A helical minibinder against a DUF1492 protein

The starting design was a 90-residue minibinder whose two helices, joined by an acidic loop, lay along a largely helical surface of the DUF1492 domain-containing protein from Dialister invisus.

Target: MTIREFFKSVRGKGLLVIALNKSRQTLLMDTASAKGIRYDKPKVDNSTKRDLSDVLMEICAKGESIDKQFLLQLQQLSDMRMIAMNLINIITDDERKTILQYRYIQCMDWDAIAKAFPYSKRHVIRLHNEALTEMEEKTGEIKDVTQCHSKRC

Starting design: MEEEEEKEEEIEFANAFLDNTIRRYRNLKIRAKEAIREFKNFSSSEDDDDDEEVRKEVLKELKEINKQMLKSYAKSITEIKNLIKKLKSQ

Co-folded model of the target and the binder:
């Protein structure tokens, strides 16, 4: 996986997490609806009812939680971003670092990034491409960026 | 008599749980469609061939994850319905 392919993957996972998080936040609002079911009150009762509640919760916990899918994707994104930040830190110019962080850590579109600088969108994209070229030159074109994170200790 | 009342309370509890799960399934279905629509409408004023490919892959993954979550909810709904049926037959 080349550096450019890796950063495309980082951005893609970031965009996916953002989209999943929007679905998750709306679902959490529904879960916290006005019914206000309180499970913290002790139920002094036969263990049979606790067994039923445990079974029902186990059925629902096995795979319907959007939180589990979101957390899985977020964990993968966190691992990828750790590698991405190490690579971005190779770049010496602060503006070029900031452009890479906006693009790949904050997942900003070119229009949004260009608003943060006194440059045209085309100029910001040029600085981005030059930063990735510098990164490739300094690292000797890392063939498998993810291998250092997942396969070697 | 007391057994019948406890059994009816268990069924009522399980039915409430089922109703809540069905509501979450329906809401997830609606929100999944909205999230896909919002992602498609997410503006990129600069058309970058690489970013377009990235977005196509994200859309594909988003659809697959939502489909898997919906299938899992449907399976859970079926299992809860079967549990209620078992409780009523005791």
């Amino acid at each position: 996986m080349t550096i450019r392919e890796f950063f495309k993957s980082v951005r893609g996972k970031g965009l996916l997490v953002i989209a999943l998080n929007k679905s998750r936040q709306t679902l959490l609002m529904d879960t916290a609806s006005a019914k206000g079911i309180r499970y913290d009150k002790p139920k002094v009762d036969n263990s049979t009812k606790r067994d039923l509640s445990d079974v029902l919760m186990e059925i629902c916990a096995k795979g319907e939680s959007i939180d589990k899918q979101f957390l899985l994707q977020l964990q993968q994104l966190s691992d990828m971003r750790m590698i991405a930040m190490n690579l971005i830190n190779i770049i010496t110019d602060d503006e070029r670092k900031t452009i890479l962080q906006y693009r790949y850590i904050q997942c900003m579109d070119w229009d949004a990034i260009a608003k943060a600088f006194p440059y045209s969108k085309r100029h910001v994209i040029r600085l981005h491409n030059e930063a990735l070229t510098e990164m490739e030159e300094k690292t000797g074109e890392i063939k498998d960026v993810t291998q250092c994170h997942s396969k070697r200790c | 008599m007391e057994e019948e009342e406890e059994k009816e309370e268990e069924i009522e509890f399980a039915n409430a749980f089922l109703d809540n799960t069905i509501r979450r399934y329906r809401n997830l279905k609606i929100r999944a469609k909205e999230a896909i629509r919002e992602f498609k409408n997410f503006s990129s004023s600069e058309d970058d061939d690489d970013d377009e490919e990235v977005r196509k892959e994200v859309l594909k993954e988003l659809k697959e994850i939502n489909k898997q979550m919906l299938k899992s909810y449907a399976k859970s709904i079926t299992e809860i319905k079967n549990l209620i049926k078992k409780l009523k037959s005791q």

Binder Phe13, Phe17, Ile80 and Leu83 gathered around target Leu56. Along helix 2, binder Val58, Leu62 and Ile65 covered target Leu16, and Met69 met target Ile66 and Gln69. Near the loop, binder Asp50 and Asp51 formed salt bridges with a basic patch of target Lys8, Arg11 and Arg103.

All structures and binding outcomes here were computed, not measured. Each candidate was a mutation of the template, meaning the best design so far.

1. One would have expected the R31Y candidate to bind about as tightly as the starting template. In helix 1, tyrosine replaced arginine's salt bridge to target Asp30 with a hydrogen bond, kept contact with Thr26 and reached Leu27. The added packing may have offset the lost charge pair. The mutation was not kept.

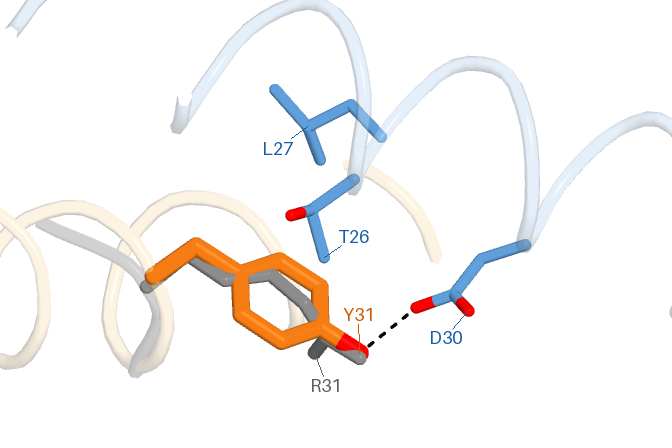
R31Y with target Thr26, Leu27 and Asp30, the old side chain in gray, the new in orange and target residues in blue. In every panel, a dashed line is a polar contact in that particular model; a bond that most other predictions lack is treated as absent in the text.

2. Next came F13R in helix 1, and predicted binding was essentially unaffected. Phenylalanine had rested against target Leu52, Ser53 and Leu56, whereas arginine only grazed Arg38, Tyr39 and Ser53. The ring appeared dispensable despite its hydrophobic partners, and the template stood.

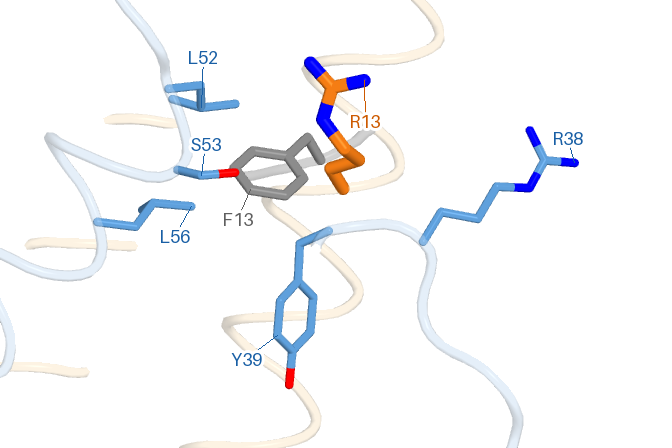
F13R with target Arg38, Tyr39, Leu52, Ser53 and Leu56.

3. In silico, R23K did not appreciably alter affinity and was set aside. This helix 1 arginine had only brushed target Asp30 and Ser33, and lysine found no lasting partner. There was probably little to lose at so peripheral a site.

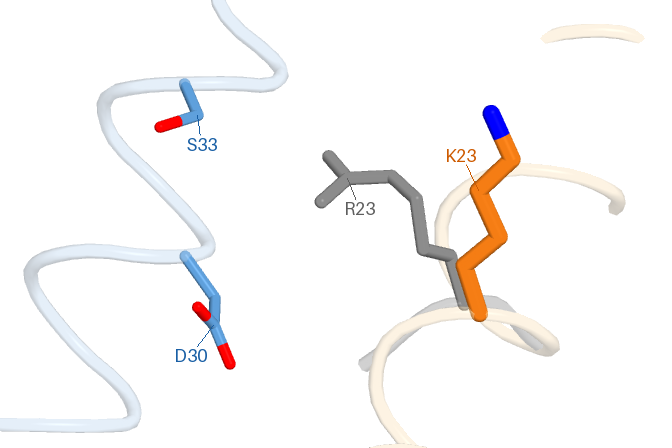
R23K with target Asp30 and Ser33.

4. The L62N candidate was expected to hold the target as well as the template, which was retained. Leucine in helix 2 had touched target Leu16, Ala19 and Leu20; the polar asparagine kept only Leu16. New contacts elsewhere, including binder Phe39 against target Ala19, may have compensated.

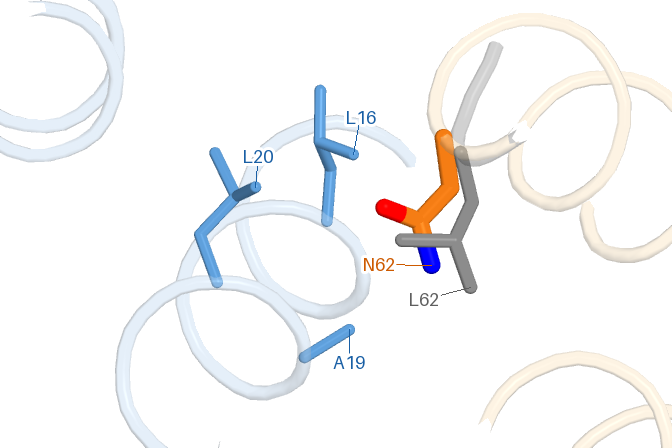
L62N with target Leu16, Ala19 and Leu20.

5. When V54L was examined, modelled binding stayed level. The larger helix 2 side chain extended its contact from target Lys8 to Arg11 and Gly12, but binder Asp50 lost its salt bridge to that lysine. The effects plausibly cancelled, and valine stayed.

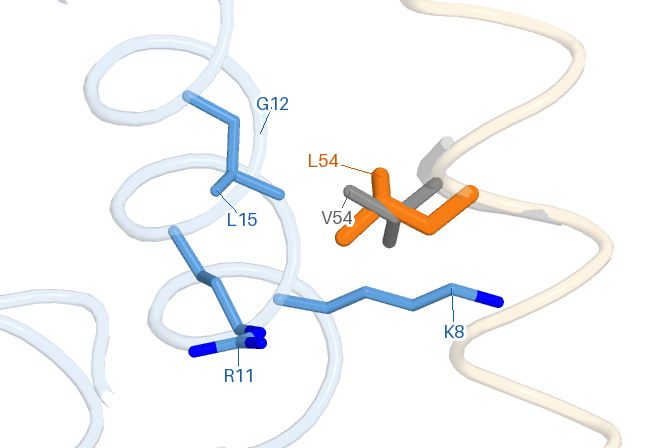
V54L with target Lys8, Arg11, Gly12 and Leu15.

6. By computation, F13L left affinity about the same and was not adopted. Leucine preserved the contacts with target Ser53 and Leu56 but gave up Leu52. As with arginine, the position did not seem to require an aromatic ring.

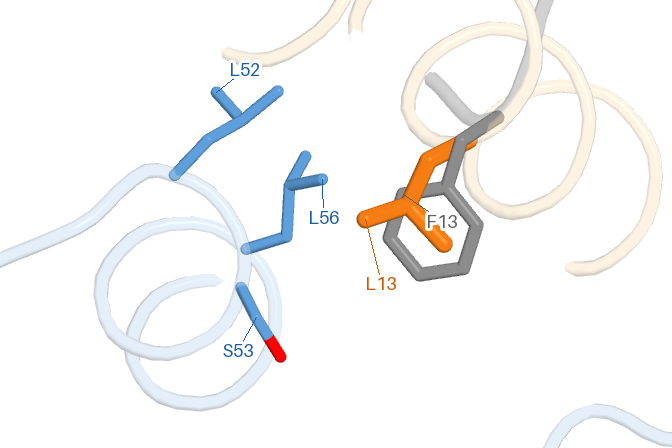
F13L with target Leu52, Ser53 and Leu56.

7. One would have expected F17Y to match the template in binding strength. This helix 1 ring, now bearing a hydroxyl, stayed against target Leu56 and Cys60 while trading Met57 for Ile37. The exchange looked even, and phenylalanine remained.

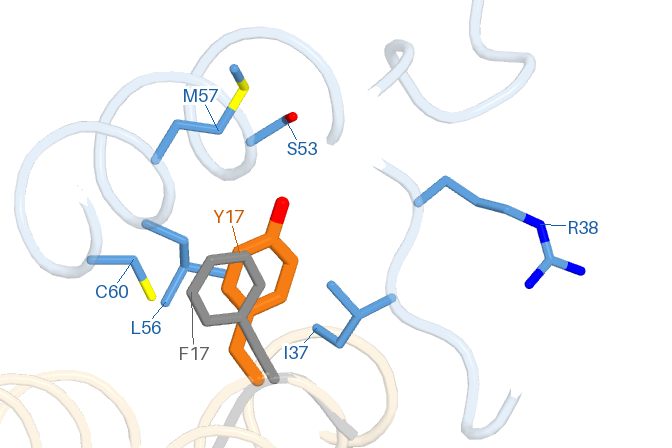
F17Y with target Ile37, Arg38, Ser53, Leu56, Met57 and Cys60.

8. The next mutation, E10D, had no clear effect on predicted binding. Both acids leaned on target Leu52 from helix 1, so shortening the side chain preserved its charge and its partner. The template was unchanged.

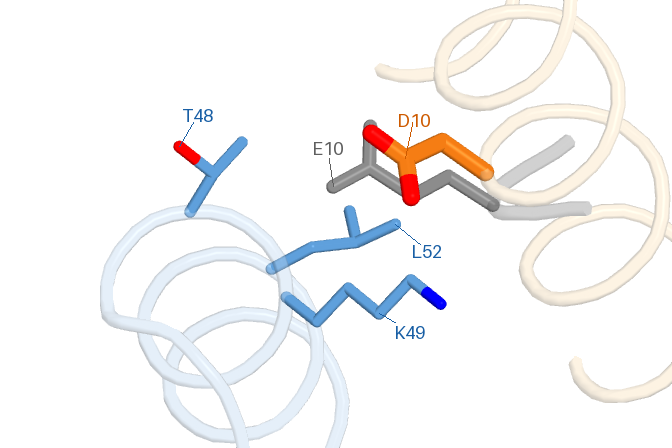
E10D with target Thr48, Lys49 and Leu52.

9. In silico, F17Q neither raised nor lowered affinity appreciably and was dropped. Glutamine kept target Cys60 but lost Leu56 and Met57, while binder Leu28 gained contact with target Ile66. Other hydrophobic residues may have sufficed to hold this region.

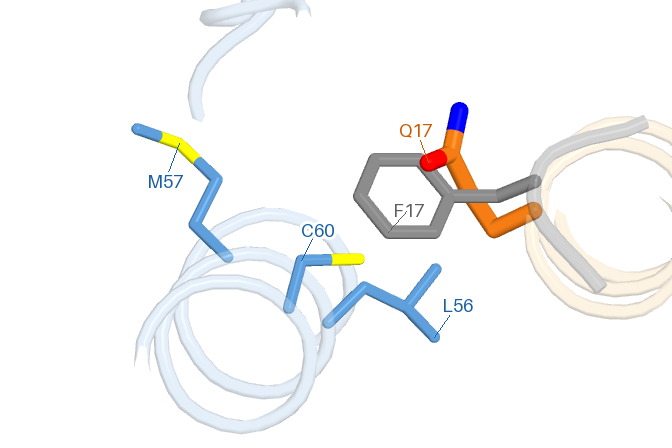
F17Q with target Leu56, Met57 and Cys60.

10. Binding by the R31N candidate was expected to resemble that of the template, which stayed in place. The short amide lost the salt bridge to target Asp30, instead touching Ser23 and hydrogen bonding to Thr26. Together with R31Y, this suggested that the charge pair was replaceable.

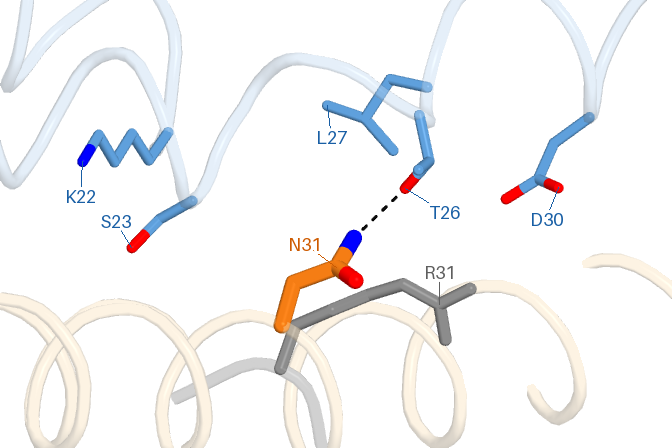
R31N with target Lys22, Ser23, Thr26, Leu27 and Asp30.

11. A35S was examined next, and it enhanced predicted binding. Alanine and serine alike only skimmed target Ser23 from helix 1, but binder Arg31 now lay against Ser23 and hydrogen bonded to it. Binder Phe13 also gained target Tyr39, while contacts with target Lys49 and Leu20 were lost. The benefit may have been indirect, with the small polar residue helping to position the arginine a helical turn away. This candidate became the template.

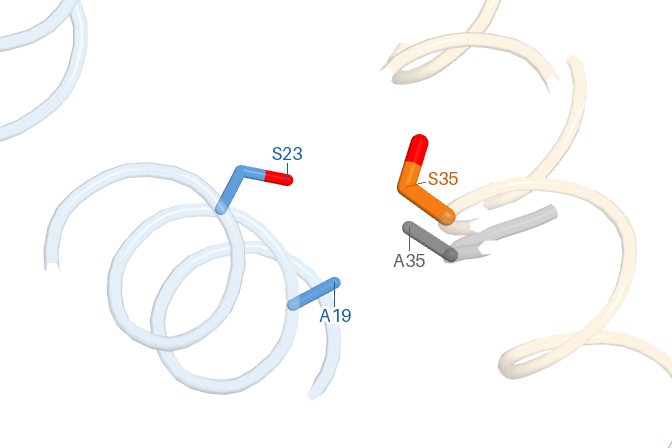
A35S with target Ala19 and Ser23.

12. Computed affinity did not shift appreciably with D48E, which was not kept. In the binder loop, aspartate had made a salt bridge to target Arg103 and a hydrogen bond to Trp110; the longer glutamate held neither. These loop contacts apparently contributed little.

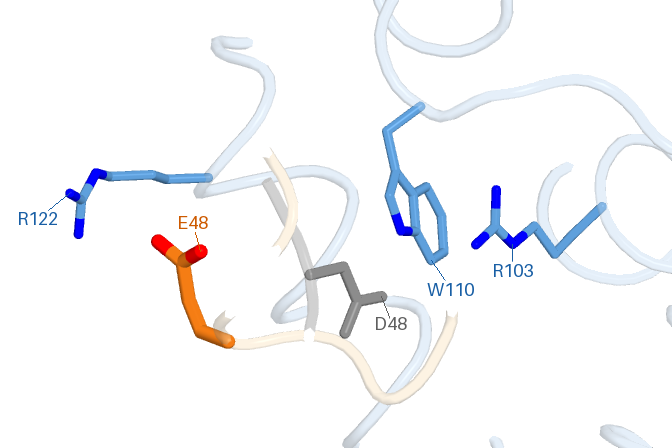
D48E with target Arg103, Trp110 and Arg122.

13. One would have expected N27M to bind just as tightly as the template. Methionine in helix 1 made fuller contact with target Asp30 than asparagine had, but a nonpolar side chain offers a carboxylate little, which may explain the tie. Asparagine stayed.

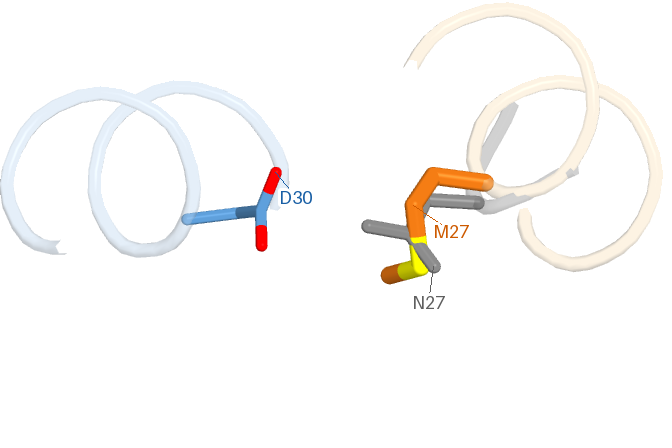
N27M with target Asp30.

14. With A16D, modelled binding was enhanced. Neither alanine nor aspartate at this helix 1 position touched the target consistently, and the only other change was that binder Leu62 lost target Ala19. The contacts did not explain the gain. The candidate, carrying both A35S and A16D, became the template.

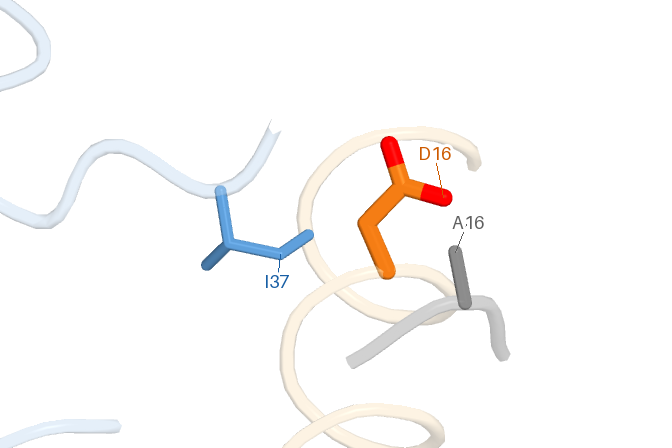
A16D with target Ile37.

15. In silico, N66L lowered affinity sharply and was discarded. Asparagine in helix 2 had no stable target partner, and leucine came only lightly against target Ser23 and Ile66. Target Ser23 gained a hydrogen bond with binder Ser35 but lost its contacts with binder Arg31. The hydrophobic newcomer may have disturbed this polar arrangement, a cost that new contacts from binder Glu46 to target Trp110 did not repay.

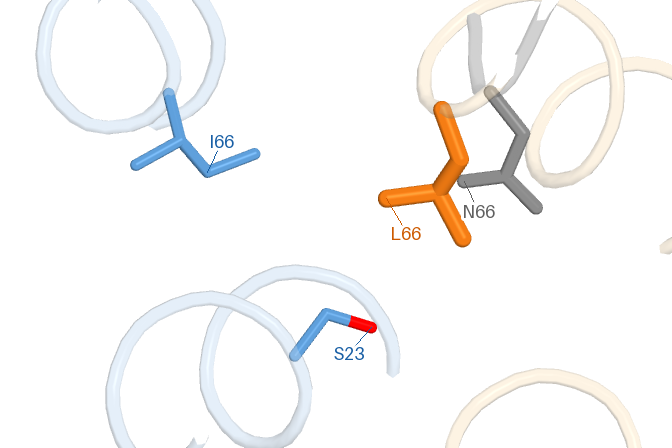
N66L with target Ser23 and Ile66.

16. The M69F candidate was expected to bind far more weakly than the template. In helix 2, phenylalanine kept target Ser65 and Ile66 but exchanged Gln69 for Glu64. Binder Ile65 lost target Gln73, binder Ser72 lost its packing against target Glu64, and binder Arg31 lost its hydrogen bond to target Ser23. A rigid ring probably fitted poorly where flexible methionine could adapt, and methionine was retained.

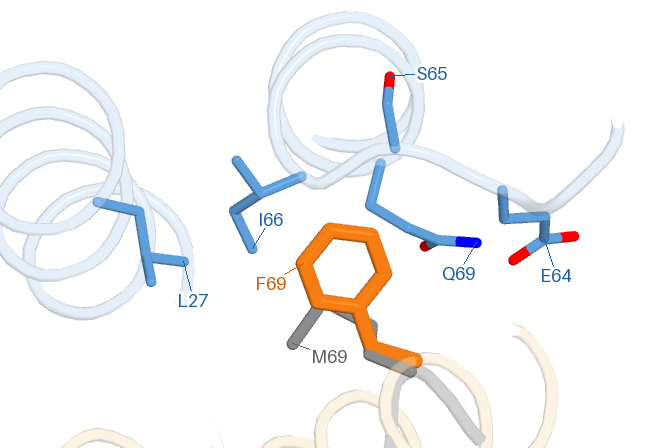
M69F with target Leu27, Glu64, Ser65, Ile66 and Gln69.

17. When S35H was examined, predicted binding was diminished. Histidine made its own hydrogen bond to target Ser23, which serine had scarcely reached. However, binder Arg31 lost that partner, and binder Glu38 lost its salt bridge to target Lys22. The bulkier residue seemingly displaced more useful interactions than it supplied, and serine stayed.

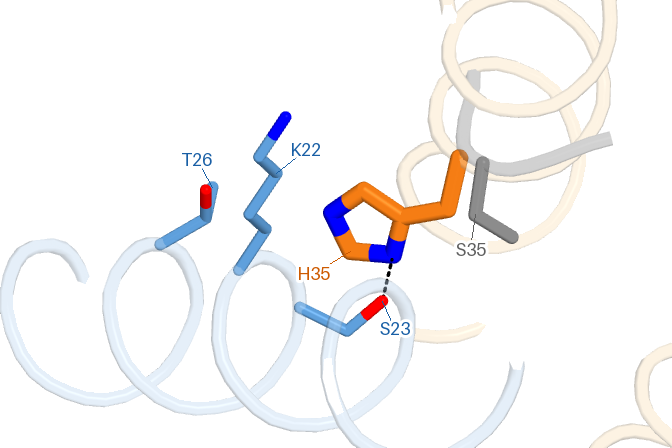
S35H with target Lys22, Ser23 and Thr26.

18. By computation, D51Q left affinity essentially unaltered and was not adopted. Early in helix 2, glutamine replaced the salt bridges to target Arg11 and Arg103 with hydrogen bonds and removed a negative charge near target Asp109. Lost attraction and relieved repulsion may have balanced.

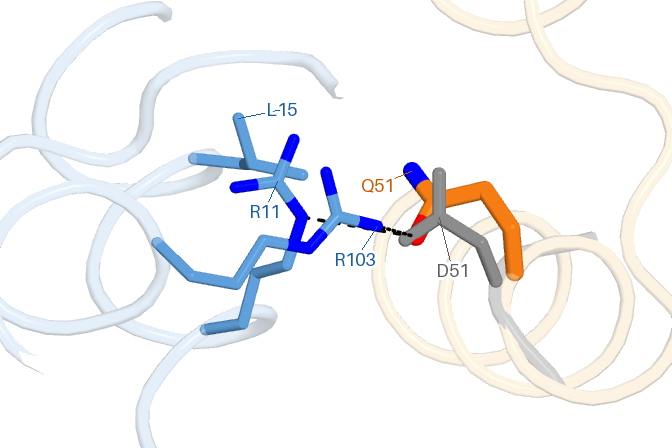
D51Q with target Arg11, Leu15 and Arg103.

The best design overall was candidate 14, which combined A35S with A16D and was predicted to bind far better than the starting design.

Final design: MEEEEEKEEEIEFANDFLDNTIRRYRNLKIRAKESIREFKNFSSSEDDDDDEEVRKEVLKELKEINKQMLKSYAKSITEIKNLIKKLKSQ

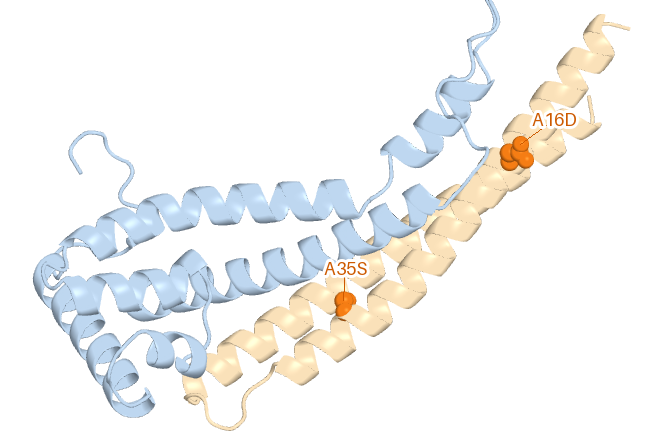
The final complex, with the target in pale blue, the binder in pale orange and the A16D and A35S side chains as orange spheres.

The predictions favored a binder with a long hydrophobic face: Val58 and Ile65 against target Leu16, Met69 against target Ile66 and Gln69, and Ile80, Leu83 and Leu87 along target Leu52, Leu56 and Ile59. Of these binder positions only 69 was varied, and flexible methionine was strongly preferred to phenylalanine. Binder positions 13, 17 and 62 each tolerated a polar replacement, and position 51 could meet the target's basic patch with either an acid or an amide.

The predictions also favored aspartate at binder position 16, for reasons that remained unclear, along with a small serine at 35 and a polar asparagine at 66. With these in place, binder Arg31 hydrogen bonded to target Ser23, a contact lost in every candidate predicted to bind more weakly, although its contribution was never isolated. The substitutions to avoid were histidine at 35, leucine at 66 and phenylalanine at 69, each of which brought extra bulk to the interface and cost other residues their contacts.